Biochemist: The target is a methylated-DNA-[protein]-cysteine S-methyltransferase DNA binding domain-containing protein from Actinomycetes.

Target sequence: MDSVTDRVVEVVDSIPEGRVMTYGAVARVAGTGARAVGRVLHDGGHDIPWWRVVDAGGRPYGAATEYVRKRFLEESTPLDVDRRGTVVNLATASWSPDERHA

Starting nanobody, numbered sequentially: QVQLVESGGALVQPGGSLRLSCAASGFTLRNYNTRWYRQAPGKEREWVAGISGRLGLTSYEDSVKGRFTISRDDARNTVYLQMNSLKPEDTAVYYCAARNVFRHPDPGEYDYWGQGTQVTVSS

Here is the predicted structure of the unmutated complex.
């Protein structure tokens, strides 16, 4: 089935270790809106690398911060440090699939 | 019987081309995210390229981008890796792996791996 959920799940699972996509980027590739991407990740039920989806500031989806930080360290994801803690360095870590040109 | 089988590995001169095949039996690749990995002697296995299930999204490691093309033939249930402008650094055993995202496997785990095919690029 080619549901919005299925497309979002497929796109997120395609994100390589050490790389991330923003909610908007996932939405564009999946042919949906960023709110729908957020809802799919929030509803859960899929064992996908959800921490590799971040907001425009490079902050991971609102899961347990230590869990996500550990995953980023394990995957060698480029991180910045700011006063509020660890964020992903989007300039280095942003990724998109090669376009099949939808 | 369920398996992935790679083929097409060969000895080729620098600048040459090869096409690798990853043929699946016992399951349908269109329902899987498929990725190519390679492992050179003394090095860790590294990701090379991927093609997603139904969306057919392709992705490439930076060092092969523009030289390698991944594709899938659904009728033959086979994923291909076209490798152009080959360099000695591309010498490795190439593996394909498939992951079904709609079953809840752990992230980074694959349902199936092939046995590998040797690519050697030398003058």
């Amino acid at each position: 089935m080619d549901s919005v959920t299925d497309r979002v799940v497929e796109v997120v699972d395609s994100i390589p270790e050490g790389r991330v996509m923003t909610y908007g980027a996932v939405a564009r590739v999946a042919g949906t809106g960023a709110r729908a991407v957020g809802r799919v990740l929030h509803d859960g039920g899929h064992d996908i690398p959800w921490w590799r989806v971040v907001d425009a500031g490079g902050r991971p989806y609102g899961a347990a911060t230590e869990y996500v930080r550990k995953r980023f360290l394990e995957e060698s994801t480029p991180l910045d440090v700011d006063r509020r803690g660890t964020v992903v360095n989007l300039a280095t870590a942003s990724w998109s699939p090669d376009e099949r040109h939808a | 019987q369920v398996q992935l089988v790679e083929s097409g590995g060969a000895l080729v001169q620098p600048g040459g081309s090869l096409r690798l095949s990853c043929a699946a039996s016992g399951f349908t690749l269109r329902n899987y995210n498929t990725r190519w990995y390679r492992q050179a002697p003394g090095k860790e296995r590294e990701w090379v390229a991927g093609i997603s299930g139904r969306l057919g999204l392709t992705s490439y490691e930076d060092s092969v981008k523009g030289r390698f093309t991944i594709s899938r033939d659904d009728a033959r249930n086979t994923v291909y890796l076209q490798m152009n402008s080959l360099k000695p650094e591309d010498t490795a055993v190439y593996y394909c792996a498939a992951r079904n995202v709609f079953r809840h496997p752990d992230p980074g785990e694959y349902d199936y791996w092939g046995q590998g095919t040797q690519v050697t690029v030398s003058s």

Structural biologist: Every structure and outcome here comes from prediction, not from measurement.

Biochemist: What does L57Y do in the binder's CDR2?

Structural biologist: L57 rests against target V11, V29 and P97. Predicted binding is weaker with tyrosine, so the start remains the incumbent, our best design so far. The mutant has no reliable placement; perhaps the ring is too large for this nonpolar patch.

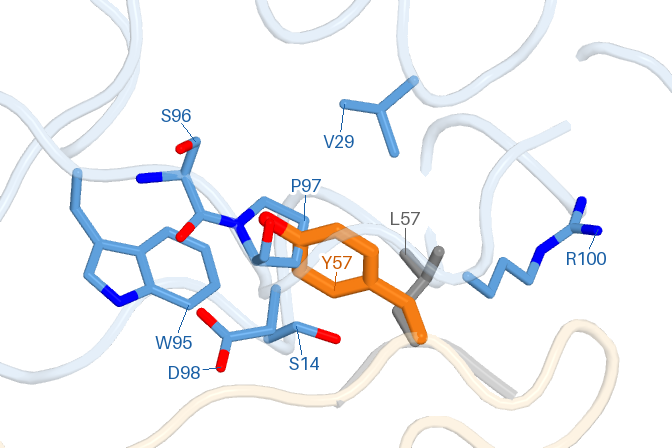
L57Y overlaid on the incumbent's pose near target V29, W95 and P97, with the old side chain gray, the new one orange and target residues blue. Each close-up shows one of several predicted models, with close polar atoms joined by dashes; the description keeps to bonds found in a majority of the models.

Biochemist: What about N33Y with R54K?

Structural biologist: N33, in CDR1, hydrogen-bonds to target D13, and the backbone of CDR2's R54 to target E10. The pair comes out behind in the prediction. Without a dependable pose, I cannot separate their effects.

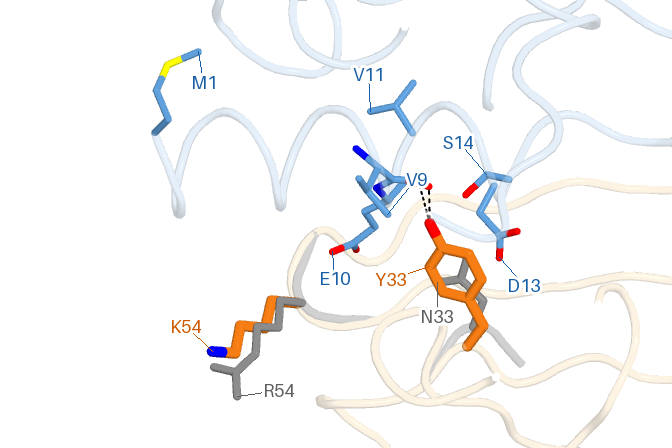
N33Y and R54K near target E10 and D13.

Biochemist: And L57E?

Structural biologist: This replaces the leucine touching target V11, V29 and P97, and predicted binding weakens. The pose is uncertain, but burying a charge among those nonpolar groups is probably costly.

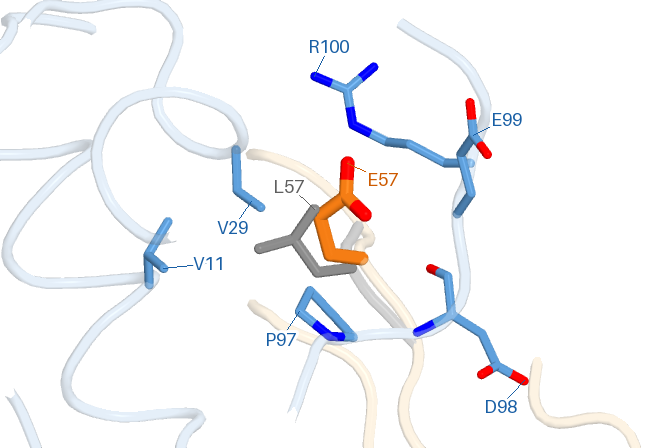
L57E overlaid on the incumbent's pose near target V11, V29 and P97.

Biochemist: How do R35N and H104L fare together?

Structural biologist: R35 in CDR1 and H104 in CDR3 hydrogen-bond to the target backbone at D13 and G45, respectively. The mutant falls behind in the prediction and has no trustworthy pose. Asparagine has less reach and leucine's side chain cannot hydrogen-bond, so either could be responsible.

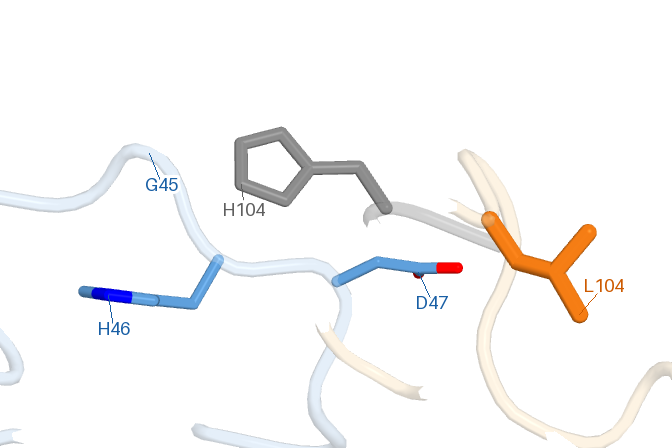
H104L near target G45, H46 and D47.

Biochemist: Suppose L55N comes with H104K?

Structural biologist: L55, in CDR2, lies against target R7 and E10, while H104 bonds to target G45. Predicted binding is weaker. The placement is unclear, though asparagine may cover the aliphatic stems of those charged residues poorly. The lysine could also contribute.

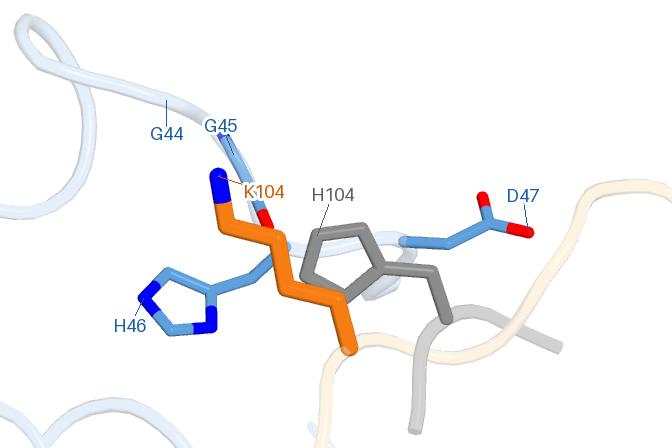
H104K overlaid on the incumbent's pose near target G45 and D47.

Biochemist: What of R35G with L55I?

Structural biologist: R35 bonds to the backbone of target D13, and L55 covers target R7 and E10. This mutant trails in the prediction, with no settled pose. Removing the arginine side chain or moving leucine's branch point could each disturb the fit.

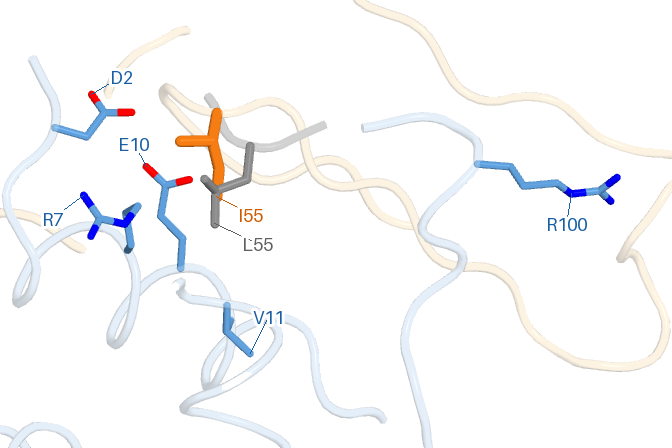
L55I near target R7 and E10.

Biochemist: And N33Y alone?

Structural biologist: It replaces the asparagine bonded to target D13, and predicted binding is weaker. No reliable pose shows why, but tyrosine is unfavorable even without R54K, possibly through crowding.

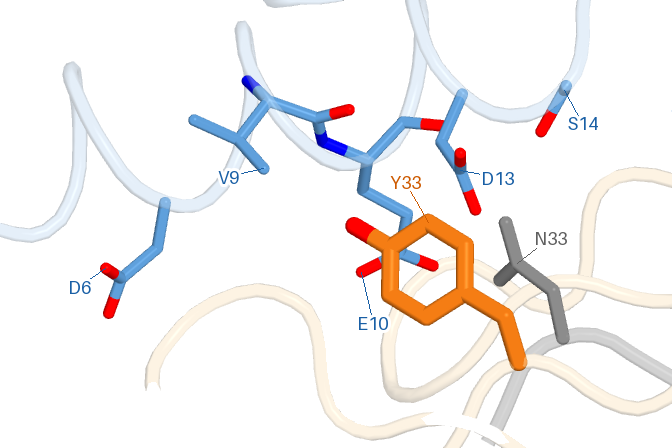
N33Y near target E10, D13 and S14.

Biochemist: What happens with V101P and P105R in CDR3?

Structural biologist: V101 sits on target V9 and D13, while P105 only grazes target D47. The pair comes out ahead in the prediction and becomes the incumbent. P101 keeps valine's contacts, and R105 hydrogen-bonds to target D47 through its backbone. Relocating the proline may shape the loop favorably, though neither substitution is tested alone.

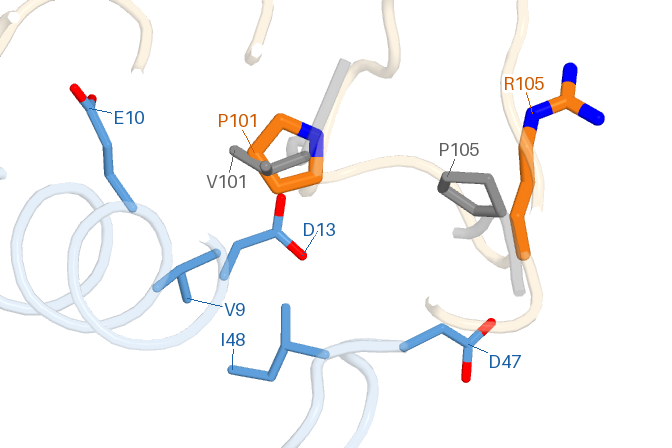
V101P and P105R near target V9, D13 and D47.

Biochemist: How about T58I in CDR2?

Structural biologist: T58 bonds to the backbone of target D98 through both its backbone and its hydroxyl. Predicted binding is stronger with isoleucine, which is kept. I58 makes backbone bonds with target D98 and E99 and leans on E99 and H101. Binder I51 and G56 also engage target H101, while binder L57 trades target E99 for R100. A nonpolar, β-branched residue probably helps CDR2 pair with this target strand.

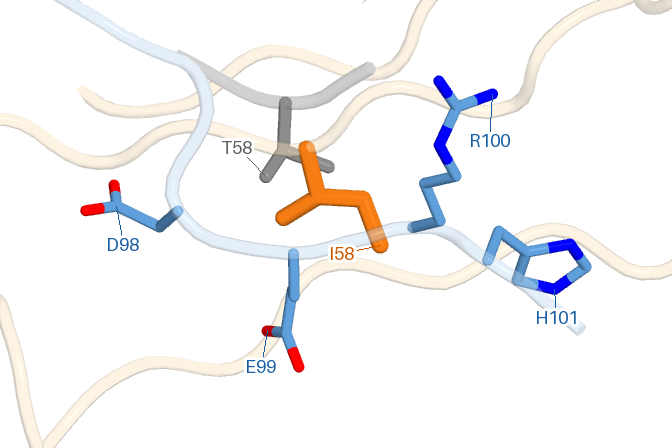
T58I beside target D98, E99, R100 and H101.

Biochemist: And N33G with S59M?

Structural biologist: N33 bonds to target D13, and S59, in CDR2, touches target W95. The mutant moves ahead in the prediction, so both substitutions join the incumbent. G33 has no steady contact, while M59 reaches target S14 as well as W95. The longer side chain may repay the lost hydrogen bond, or glycine may itself help.

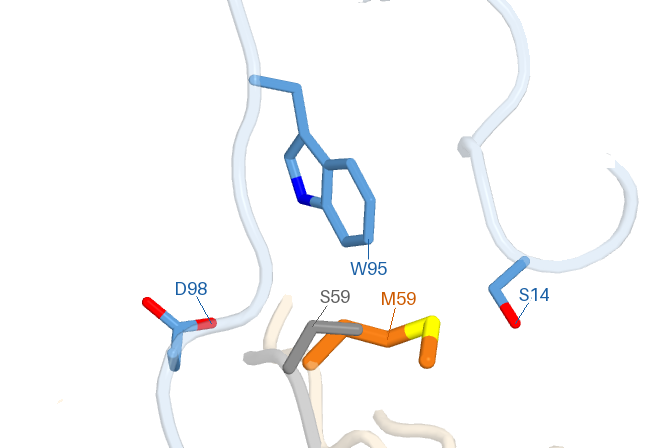
S59M near target S14 and W95.

Biochemist: What do G56A and H104L do?

Structural biologist: G56, in CDR2, pairs its backbone with target H101, and binder H104 now bonds to target D47. Predicted binding is weaker, so the incumbent stays. A56 keeps the pairing and touches target H101, but binder I51 loses that contact. L104 merely brushes the target's G45–D47 loop, although binder D106 gains a backbone bond there. Either loss could matter.

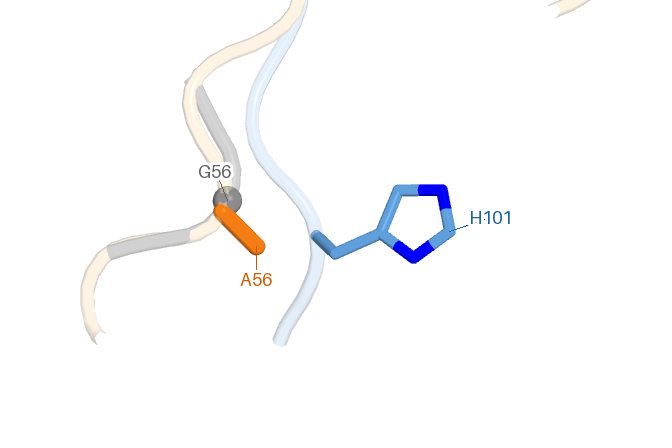
G56A beside target H101.

Biochemist: What about S52N with R54L, both in CDR2?

Structural biologist: S52 hydrogen-bonds to target E10, and R54 lies against target D2. This mutant comes out far behind in the prediction. N52 bonds instead to target S14 and the E10 backbone, and L54 shifts to target M1. Binder G53 loses its bond to E10, and binder R35 and R99 lose contacts on the same target helix. Disrupted bonding around E10 is a plausible cause, but so is removing a positive charge from acidic surroundings.

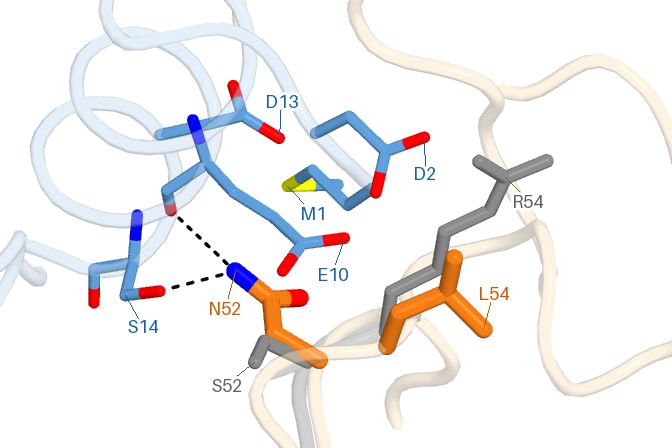
S52N and R54L near target M1, D2, E10 and S14.

Biochemist: And G56A with H104I?

Structural biologist: The original residues bond to target H101 and D47, respectively. Predicted binding is weaker. A56 again touches target H101 while binder I51 loses it, and I104 scarcely reaches target D47. Both alanine mutants also remove the histidine, so the cause remains unresolved.

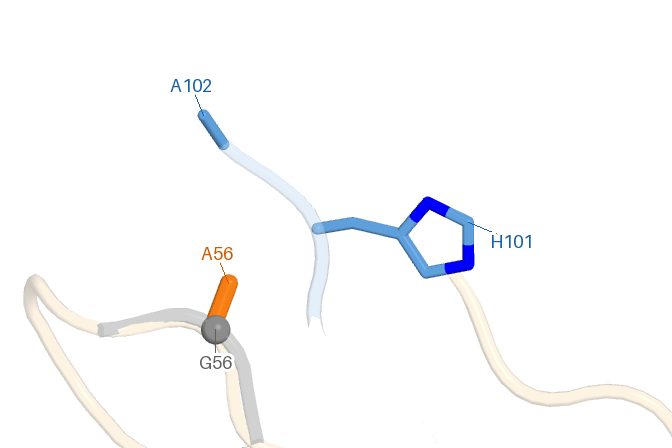
G56A near target H101 and A102.

Biochemist: How does G53K with R54H compare?

Structural biologist: Both CDR2 backbones bond to target E10, and R54 also touches target D2. The pair lands behind the incumbent in the prediction. Those contacts survive, K53 adds packing against E10, and binder R35 gains a salt bridge to target E17. However, R35 also approaches the target's positive R52, which might offset the gains.

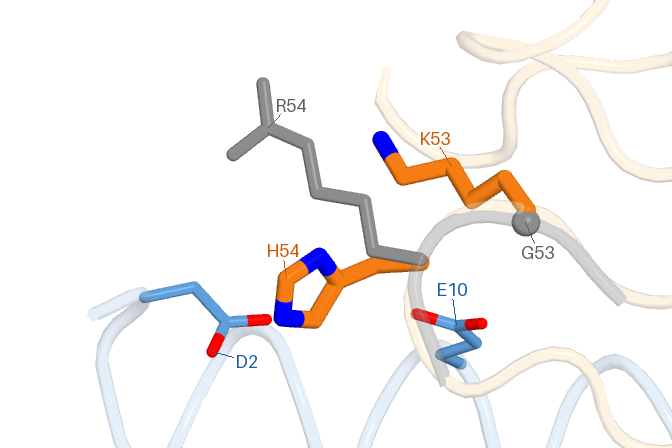
G53K and R54H near target D2 and E10.

Biochemist: What of L57N with P107M?

Structural biologist: L57 nestles among target V11, V29, P97 and R100; P107, in CDR3, lies on target D47, I48, P49 and W51. Predicted binding is much weaker, and no convincing pose emerges. The pair probably disturbs two packing sites at once.

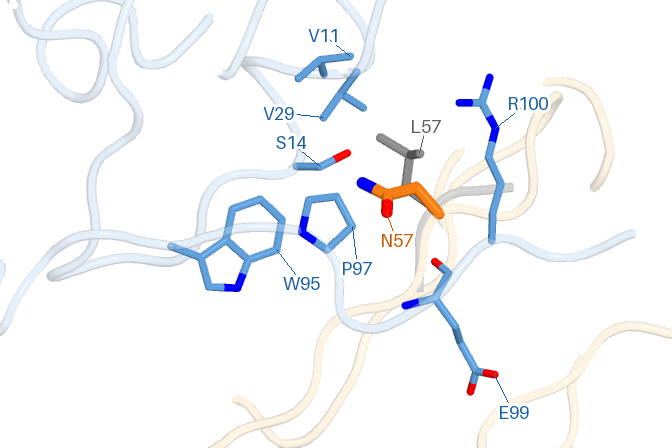
L57N overlaid on the incumbent's pose near target V11, V29, P97 and R100.

Biochemist: And D106N in CDR3?

Structural biologist: D106 only skims target D47. Predicted binding is essentially unchanged, and the incumbent stands. N106 has no steady contact, suggesting that this side chain contributes little.

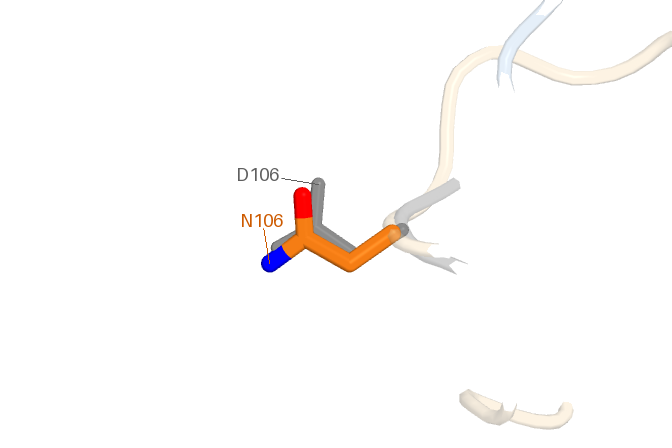
D106N, with no target residue close enough to draw.

Biochemist: What does G53K do alone?

Structural biologist: G53 offers a backbone bond to target E10. Lysine comes out behind in the prediction. The bond persists, and binder R35 and Y37 gain contacts with target E17, but R35 nears target R52 and binder P107 loses target P49. These mixed changes give no clear explanation; the turn may simply favor glycine.

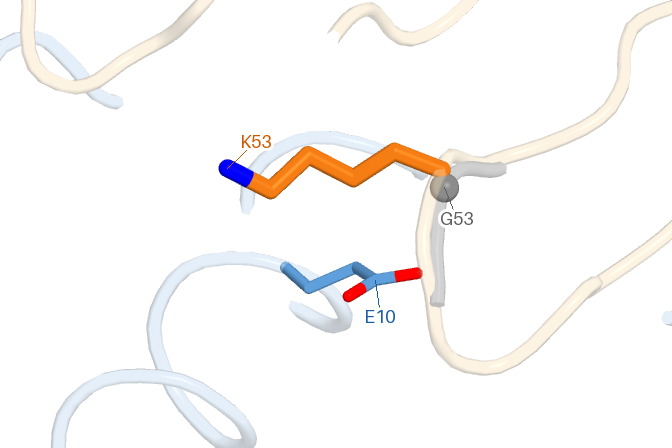
G53K beside target E10.

Biochemist: Which design is best overall?

Structural biologist: The one carrying N33G, T58I, S59M, V101P and P105R. Its predicted binding is far stronger than the start's, and its interface is confidently modelled.

Its sequence: QVQLVESGGALVQPGGSLRLSCAASGFTLRNYGTRWYRQAPGKEREWVAGISGRLGLIMYEDSVKGRFTISRDDARNTVYLQMNSLKPEDTAVYYCAARNPFRHRDPGEYDYWGQGTQVTVSS

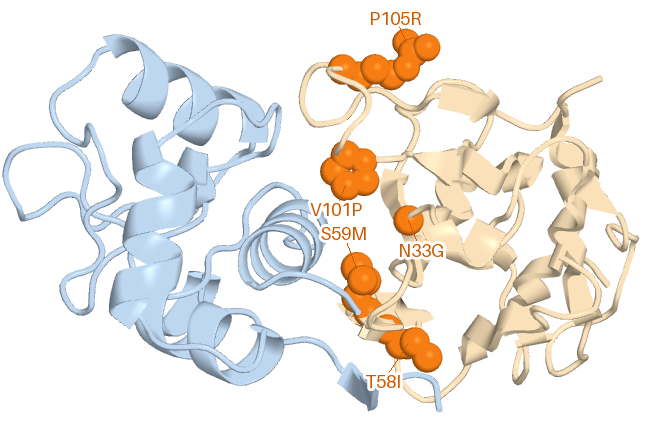
The final complex, with the target pale blue, the binder pale orange and side chains that differ from the start as orange spheres.

Biochemist: So what does this target want from a binder?

Structural biologist: The predictions favor a CDR2 that surrounds target E10 with hydrogen bonds from S52 and the backbone of G53, R54 and L55. They also favor nonpolar side chains alongside: L57 on target V11, V29 and P97, I58 along the target's D98–H101 stretch, and M59, introduced together with G33, on target W95.

In CDR3, the favored design pairs R99 with target D13, sets P101 and F102 against the same helix, bonds H104 to target D47 and seats P107 by target I48 and W51. From the framework, W47 covers target P16 and K65 forms a salt bridge with target D98.

The predictions disfavor tyrosine or glutamate at binder position 57, tyrosine at 33 and lysine at 53. Replacing binder R35, S52, R54, L55, G56, H104 or P107 also looks risky, though that evidence comes only from paired substitutions.